Q: What surface does this minibinder cover on its target, a bacterial GDP-mannose pyrophosphatase?

The target sequence: MNNPWKQKNSKVVYENPWLSVREDAVVRPDGSDGIYGVVSMKVSGGYIVALNEDGQVPLVKLFRYPTQDATWEFPSGGVDKNDPEAGVKTELVEETGFAANRWVRIGGFYSMAGVGDEFVHVFLARELSDVGNDKQSNEGITEVHWVNFEDVAVMIRNGEFLDGPSIAAYFLAKDYLQNEA

The starting binder: MTPQEIQETKERLQGAIDIFRVAVARKNQLKRKMQAAEASDGEMQEYKEVKQKRHDAVEPIYENEGLLRRAQ

Predicted complex (target, then binder):
């Protein structure tokens, strides 16, 4: 690996159960001394595009504290970095009450590479089955809306999706489905 | 599958769903305590355990649901 940076020392300056922030003293690629703050996530992100036989996908609308705004998102959650597929299978059942019988990982990306190390995995899930009466246990947590897959592109264009990973998940799924032989 | 095998599969599926839902409910209670900074060390450890229980219940859900889907 040709890493042009050198870490001189590192100090965790904040930590809670979900993330840590460290400040590193570094030598930058130009040889100058500097500092770099790094957000480390304790889990990876996992996003699911769950497509039913009618061409519809479930979306959730979440109010996010850091942005003080609500936006549409695909079902998602934190997943174990070593087994993201098992994690998204769990999240799909928990958030929608559906299992799926056909899974493929369609992509991944760093969500905030200039600031933190979060990696996000995206999965396409098909052949859905209703496995729960989870509305009783999930009341008031997540509002699930089924929309036509093609209509999501219009929603993104109209600014109804502001969640970067969800926008990426949509276009990864669209590209995958267009090129599936 | 025989009718009896189908019924046994449905019972295993429902059992796994029940375990999953109890684990999710307890996980959410503990998470609220953690978010409020009110979780004890014992409750922090229980949170890890219940997340594992939730995870372990998912595979039987998928396995038995898959069997039932193929039997249709």
């Amino acid at each position: 690996m040709n890493n042009p940076w050198k870490q001189k020392n590192s100090k965790v300056v904040y930590e809670n159960p979900w993330l840590s922030v460290r400040e590193d003293a570094v030598v930058r690629p130009d040889g100058s001394d500097g500092i770099y703050g790094v957000v480390s996530m304790k889990v990876s992100g996992g996003y699911i595009v769950a497509l039913n036989e009618d061409g519809q996908v479930p979306l959730v609308k979440l109010f996010r504290y850091p942005t003080q705004d609500a936006t549409w998102e695909f079902p998602s959650g934190g997943v174990d970095k070593n087994d993201p597929e098992a994690g998204v299978k769990t999240e799909l059942v928990e958030e929608t009450g559906f299992a799926a019988n056909r899974w493929v990982r369609i992509g991944g990306f760093y969500s905030m590479a200039g600031v933190g190390d979060e990696f996000v995995h995206v999965f396409l899930a098909r052949e859905l089955s209703d496995v729960g009466n989870d509305k009783q246990s999930n009341e008031g947590i997540t509002e699930v809306h089924w929309v036509n897959f093609e209509d999501v592109a219009v929603m993104i264009r109209n600014g109804e999706f502001l969640d970067g990973p969800s926008i990426a998940a949509y276009f990864l799924a669209k590209d995958y489905l267009q090129n599936e032989a | 599958m025989t009718p009896q095998e189908i019924q046994e599969t449905k019972e295993r599926l429902q059992g796994a769903i029940d375990i999953f839902r109890v684990a999710v409910a307890r996980k959410n209670q503990l998470k609220r305590k953690m978010q409020a900074a009110e979780a004890s060390d014992g409750e922090m450890q229980e949170y890890k355990e219940v997340k594992q229980k939730r995870h372990d219940a998912v595979e039987p859900i998928y396995e038995n649901e898959g069997l039932l889907r193929r039997a249709q």

A: Two binder helices cover a target helix bearing Lys89, Thr90, Val93 and Glu94, along with nearby strands and loops that include Asn101, Ser129 and Val131. All structures and binding effects here are computed, so experiments might show otherwise.

Q: What comes of changing the binder's isoleucine 61 to threonine and tyrosine 62 to aspartate?

A: Predicted binding is far weaker, and the binder has no reliable placement. On its second helix, Ile61 rests against the target's Val131, while Tyr62 lies against Lys89, Val93, Ala99, Ala100 and Trp103. Small polar side chains probably suit these largely nonpolar contacts poorly, though either replacement could be responsible.

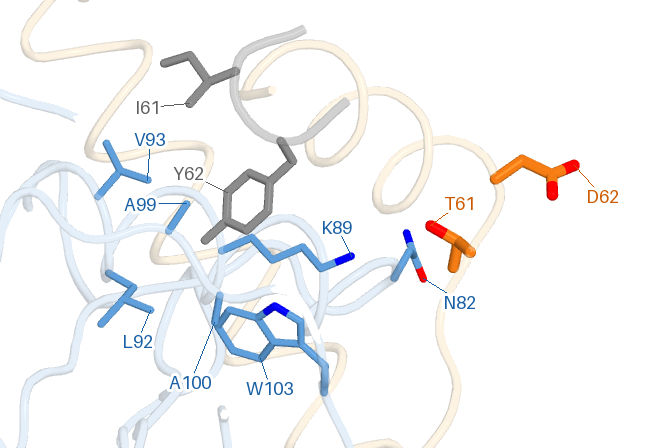
Isoleucine 61 to threonine and tyrosine 62 to aspartate, overlaid on the earlier pose near Lys89, Val93 and Trp103, with old side chains gray, new ones orange and target residues blue. In every panel, a dashed line is a polar contact in that particular model; the text counts only contacts that most of the models share.

Q: And glutamate 65 to histidine, on the same helix?

A: The predicted effect is negative. Glu65 hydrogen-bonds to the target's Asn101 and Ser129. Histidine still lies against Ser129 and Val131 but makes neither bond, which may explain the loss. The starting binder remains the working design.

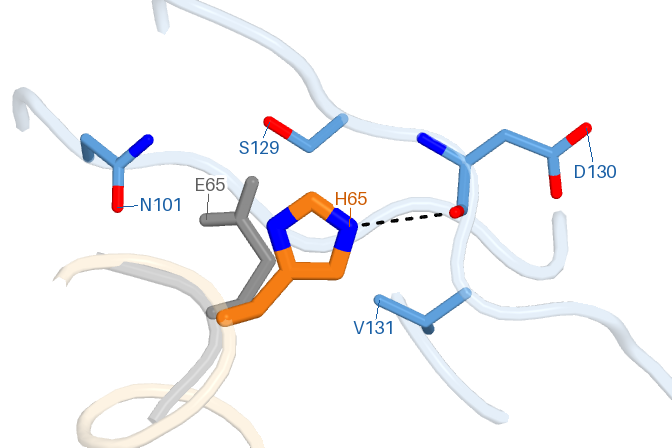
Glutamate 65 to histidine, beside the target's Asn101, Ser129 and Val131.

Q: What about glutamate 65 to threonine?

A: Predicted binding is stronger, and Thr65 enters the working design. It keeps the hydrogen bond to Asn101, and the binder's Tyr62 gains a backbone bond to that residue, although Thr65 and Arg69 no longer bond to Ser129. A short polar side chain may let the helix settle against Asn101.

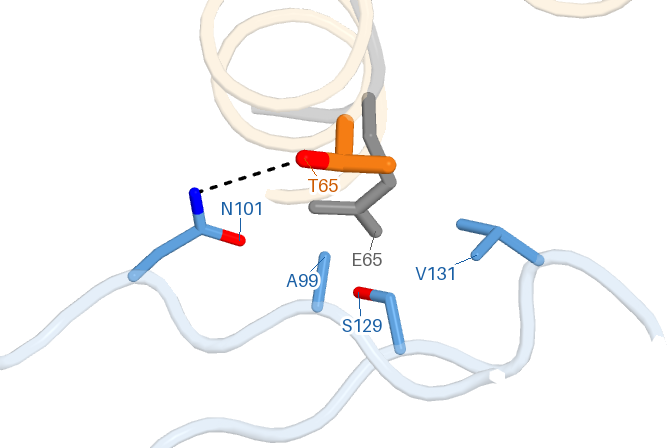
Glutamate 65 to threonine, with the target's Asn101, Ser129 and Val131.

Q: Suppose the next step changes phenylalanine 20 to alanine and tyrosine 62 to methionine.

A: The predicted effect is strongly negative, with no dependable binding pose. Phe20, on the first helix, covers the target's Thr90, Val93 and Glu94. Removing both rings may strip too much packing from around Val93, but their separate contributions are unknown.

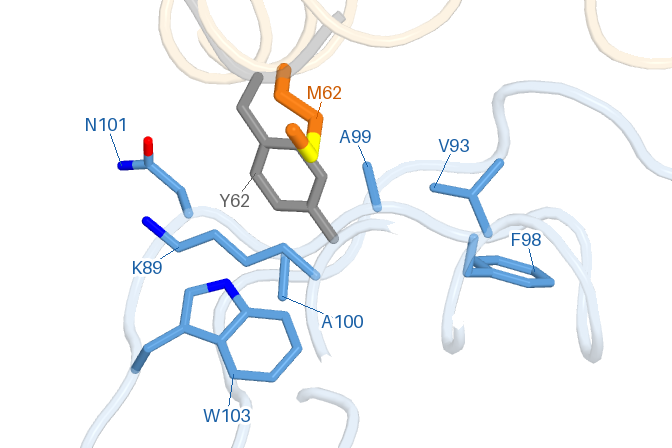
Tyrosine 62 to methionine, near the target's Lys89, Val93 and Trp103.

Q: How do lysine 51 to arginine and histidine 55 to asparagine fare?

A: Predicted binding is essentially unchanged, so neither is kept. On the second helix, position 51 has no lasting target contact with either side chain, and asparagine, like histidine, only grazes the target's Thr90.

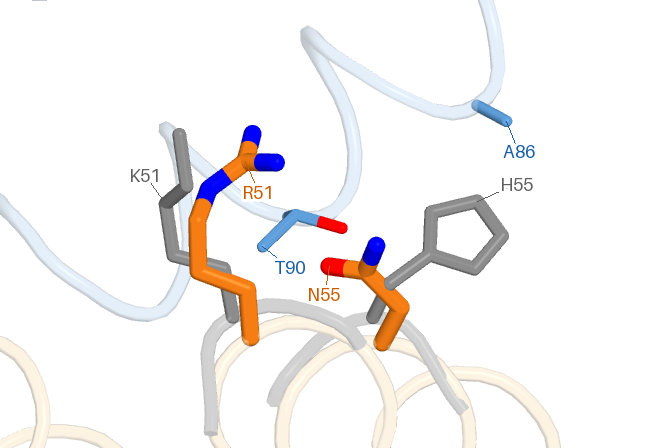
Lysine 51 to arginine and histidine 55 to asparagine, with the target's Ala86 and Thr90.

Q: And lysine 31 to tyrosine with alanine 37 to arginine?

A: The predicted effect is neutral, and the working design stands. On the first helix, Tyr31 trades lysine's salt bridge with the target's Glu139 for packing and a hydrogen bond with Trp18, perhaps an even exchange. Arg37, in the binder's loop, just brushes Tyr14, Glu15 and Asn16.

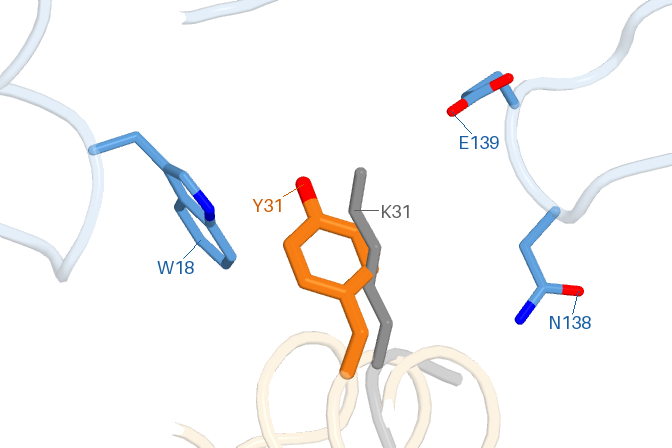
Lysine 31 to tyrosine, beside the target's Trp18 and Glu139.

Q: What does arginine 69 to asparagine do?

A: It makes predicted binding weaker. From the end of the second helix, Arg69 forms a salt bridge with the target's Glu53, hydrogen-bonds to the Leu128 backbone and lies against Asn101 and Glu127. Asparagine, apparently too short, makes only glancing contacts, and the binder's Tyr62 loses its bond to Asn101.

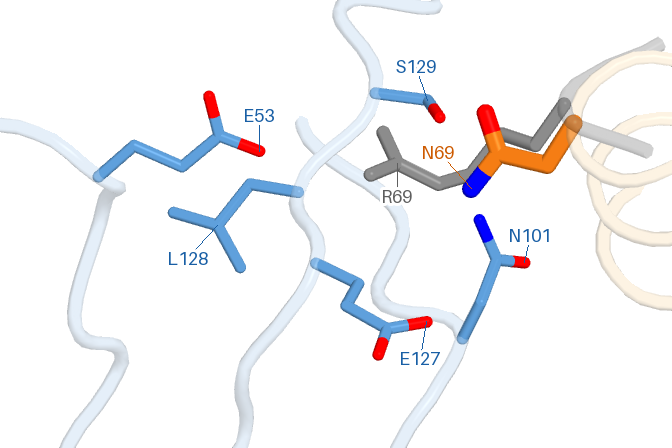
Arginine 69 to asparagine, with the target's Glu53, Glu127 and Leu128.

Q: And arginine 69 to glutamate?

A: Here the predicted effect is also negative. The same bonds disappear, and an acid is a poor match for the target's Glu53 and Glu127. Since neutral asparagine suffers too, losing arginine's reach and positive charge is a likelier explanation than repulsion alone. Arg69 stays.

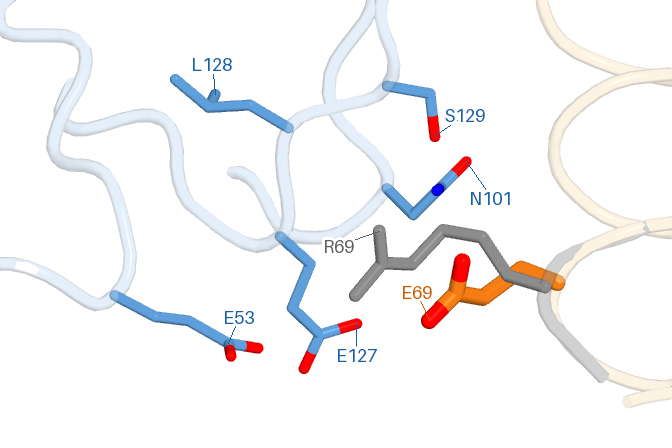
Arginine 69 to glutamate, near the target's Glu53, Asn101 and Glu127.

Q: What about asparagine 28 to glutamine, on the first helix?

A: Predicted binding holds about level, and the replacement is dropped. Both amides only skim the target's Glu94 and Asn138, so the extra length finds no firm partner.

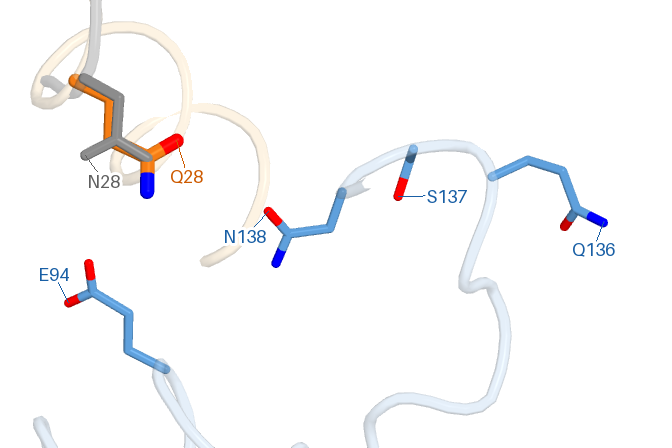
Asparagine 28 to glutamine, with the target's Glu94, Ser137 and Asn138.

Q: How does alanine 37 to arginine fare alongside proline 60 to valine?

A: The predicted effect is positive, and both join the working design. Arg37 again brushes the target's Tyr14, Glu15 and Asn16, while neither proline nor valine at 60 holds a target contact. The binder's Val58 shifts its packing from Lys89 to Val93. Removing a proline may relax the second helix, but the contacts offer no clear explanation, and neither replacement is tested alone.

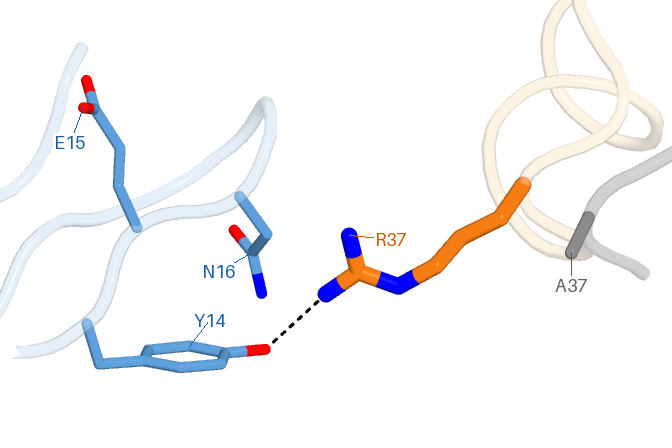
Alanine 37 to arginine, beside the target's Tyr14, Glu15 and Asn16.

Q: What follows from methionine 34 to lysine with arginine 54 to glutamate?

A: Weaker predicted binding follows, so both are discarded. On the second helix, Arg54's salt bridge with the target's Glu94 gives way to two negative charges close together. On the first, Lys34 largely loses methionine's packing against Pro17, and the binder's Val24 and Val58 also lose contacts. Repulsion is a plausible cause, though it is not isolated.

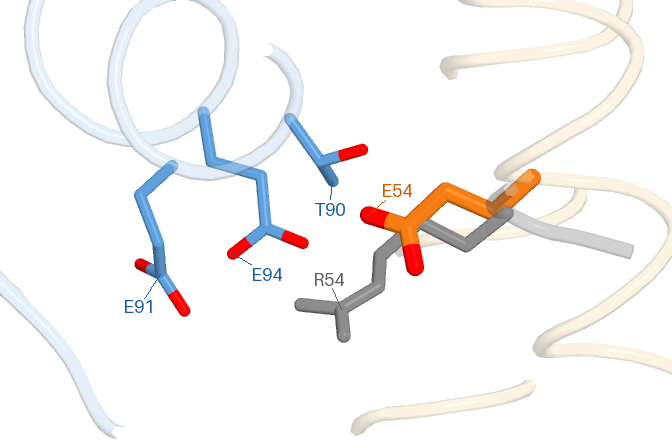
Arginine 54 to glutamate, with the target's Thr90, Glu91 and Glu94.

Q: And tyrosine 62 to isoleucine?

A: Predicted binding is stronger, and the working design takes Ile62. It gives up tyrosine's hydrogen bond to the target's Lys89 backbone and much of its packing, but still rests on Lys89 and makes a backbone bond to Asn101. The binder's His55 gains a hydrogen bond to Thr90, and Val58 regains Lys89. A compact hydrophobic residue may seat the helix better, so the earlier losses need not mean this position requires a ring.

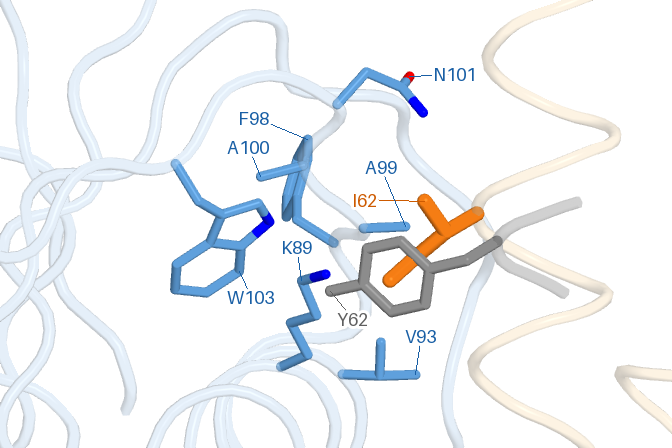
Tyrosine 62 to isoleucine, near the target's Lys89, Val93 and Asn101.

Q: What does glutamine 35 to glutamate change?

A: There is little predicted effect, and Gln35 stays. These similarly shaped side chains both reach from the first helix to lie against the target's Trp18, a contact that seems indifferent to the added charge.

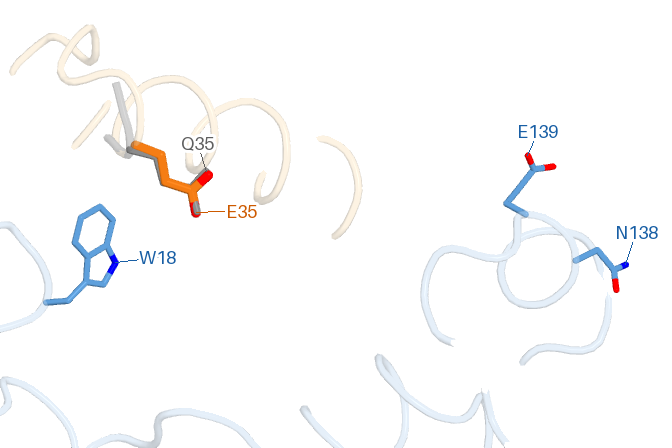
Glutamine 35 to glutamate, with the target's Trp18, Asn138 and Glu139.

Q: And phenylalanine 20 to tryptophan?

A: The predicted effect is negative, so Phe20 is retained. Tryptophan covers the same target residues, Val93 and Glu94, but the binder's Arg54 loses a salt bridge with Glu91, and His55 loses its hydrogen bond to Thr90 while picking up Ala86. The larger ring may nudge the neighboring helix out of place.

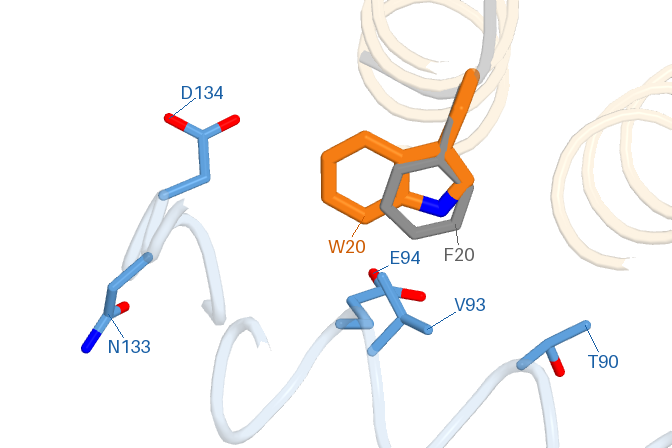
Phenylalanine 20 to tryptophan, beside the target's Thr90, Val93 and Glu94.

Q: What about methionine 34 to tyrosine with valine 58 to lysine?

A: Predicted binding is much weaker, and no trustworthy pose emerges. Val58 nestles against the target's Lys89, Thr90 and Val93, where a long, positive side chain probably fits badly. Replacing Met34, which rests on Pro17, could also contribute.

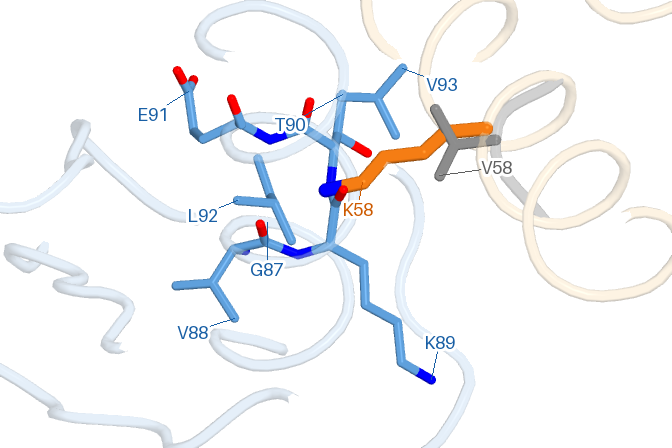
Valine 58 to lysine, overlaid on the earlier pose near the target's Lys89, Thr90 and Val93.

Q: Which design comes out best overall?

A: The one carrying Arg37, Val60, Ile62 and Thr65. Its predicted binding is far stronger than at the start, with a confidently modelled interface in which Arg37 hydrogen-bonds to the target's Tyr14.

Its sequence: MTPQEIQETKERLQGAIDIFRVAVARKNQLKRKMQAREASDGEMQEYKEVKQKRHDAVEVIIENTGLLRRAQ

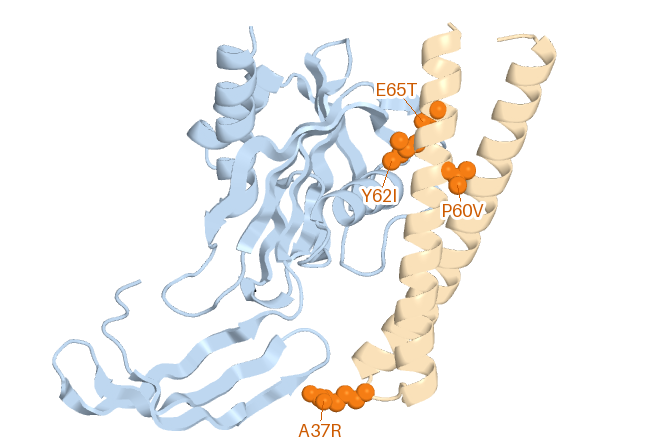
The whole final complex, with the target pale blue, the binder pale orange and side chains that differ from the start as orange spheres.

Q: What does this target want from a binder?

A: The predictions favor moderately sized hydrophobic side chains, the binder's Phe20, Val58 and Ile62, against the target's Lys89 to Glu94 stretch, with Ile17 and Ile61 on Val131. Positive residues meet the acids: Lys27 and Arg54 at Glu94, and Arg69 at Glu53. Position 65 suits a small hydrogen-bonding partner for Asn101, while positions 28 and 35 tolerate similar side chains.

They disfavor tryptophan at 20, histidine at 65 and shorter neutral or acidic residues at 69. Charges at 58 or 62 and an acid at 54 also look risky, though that evidence comes only from paired replacements.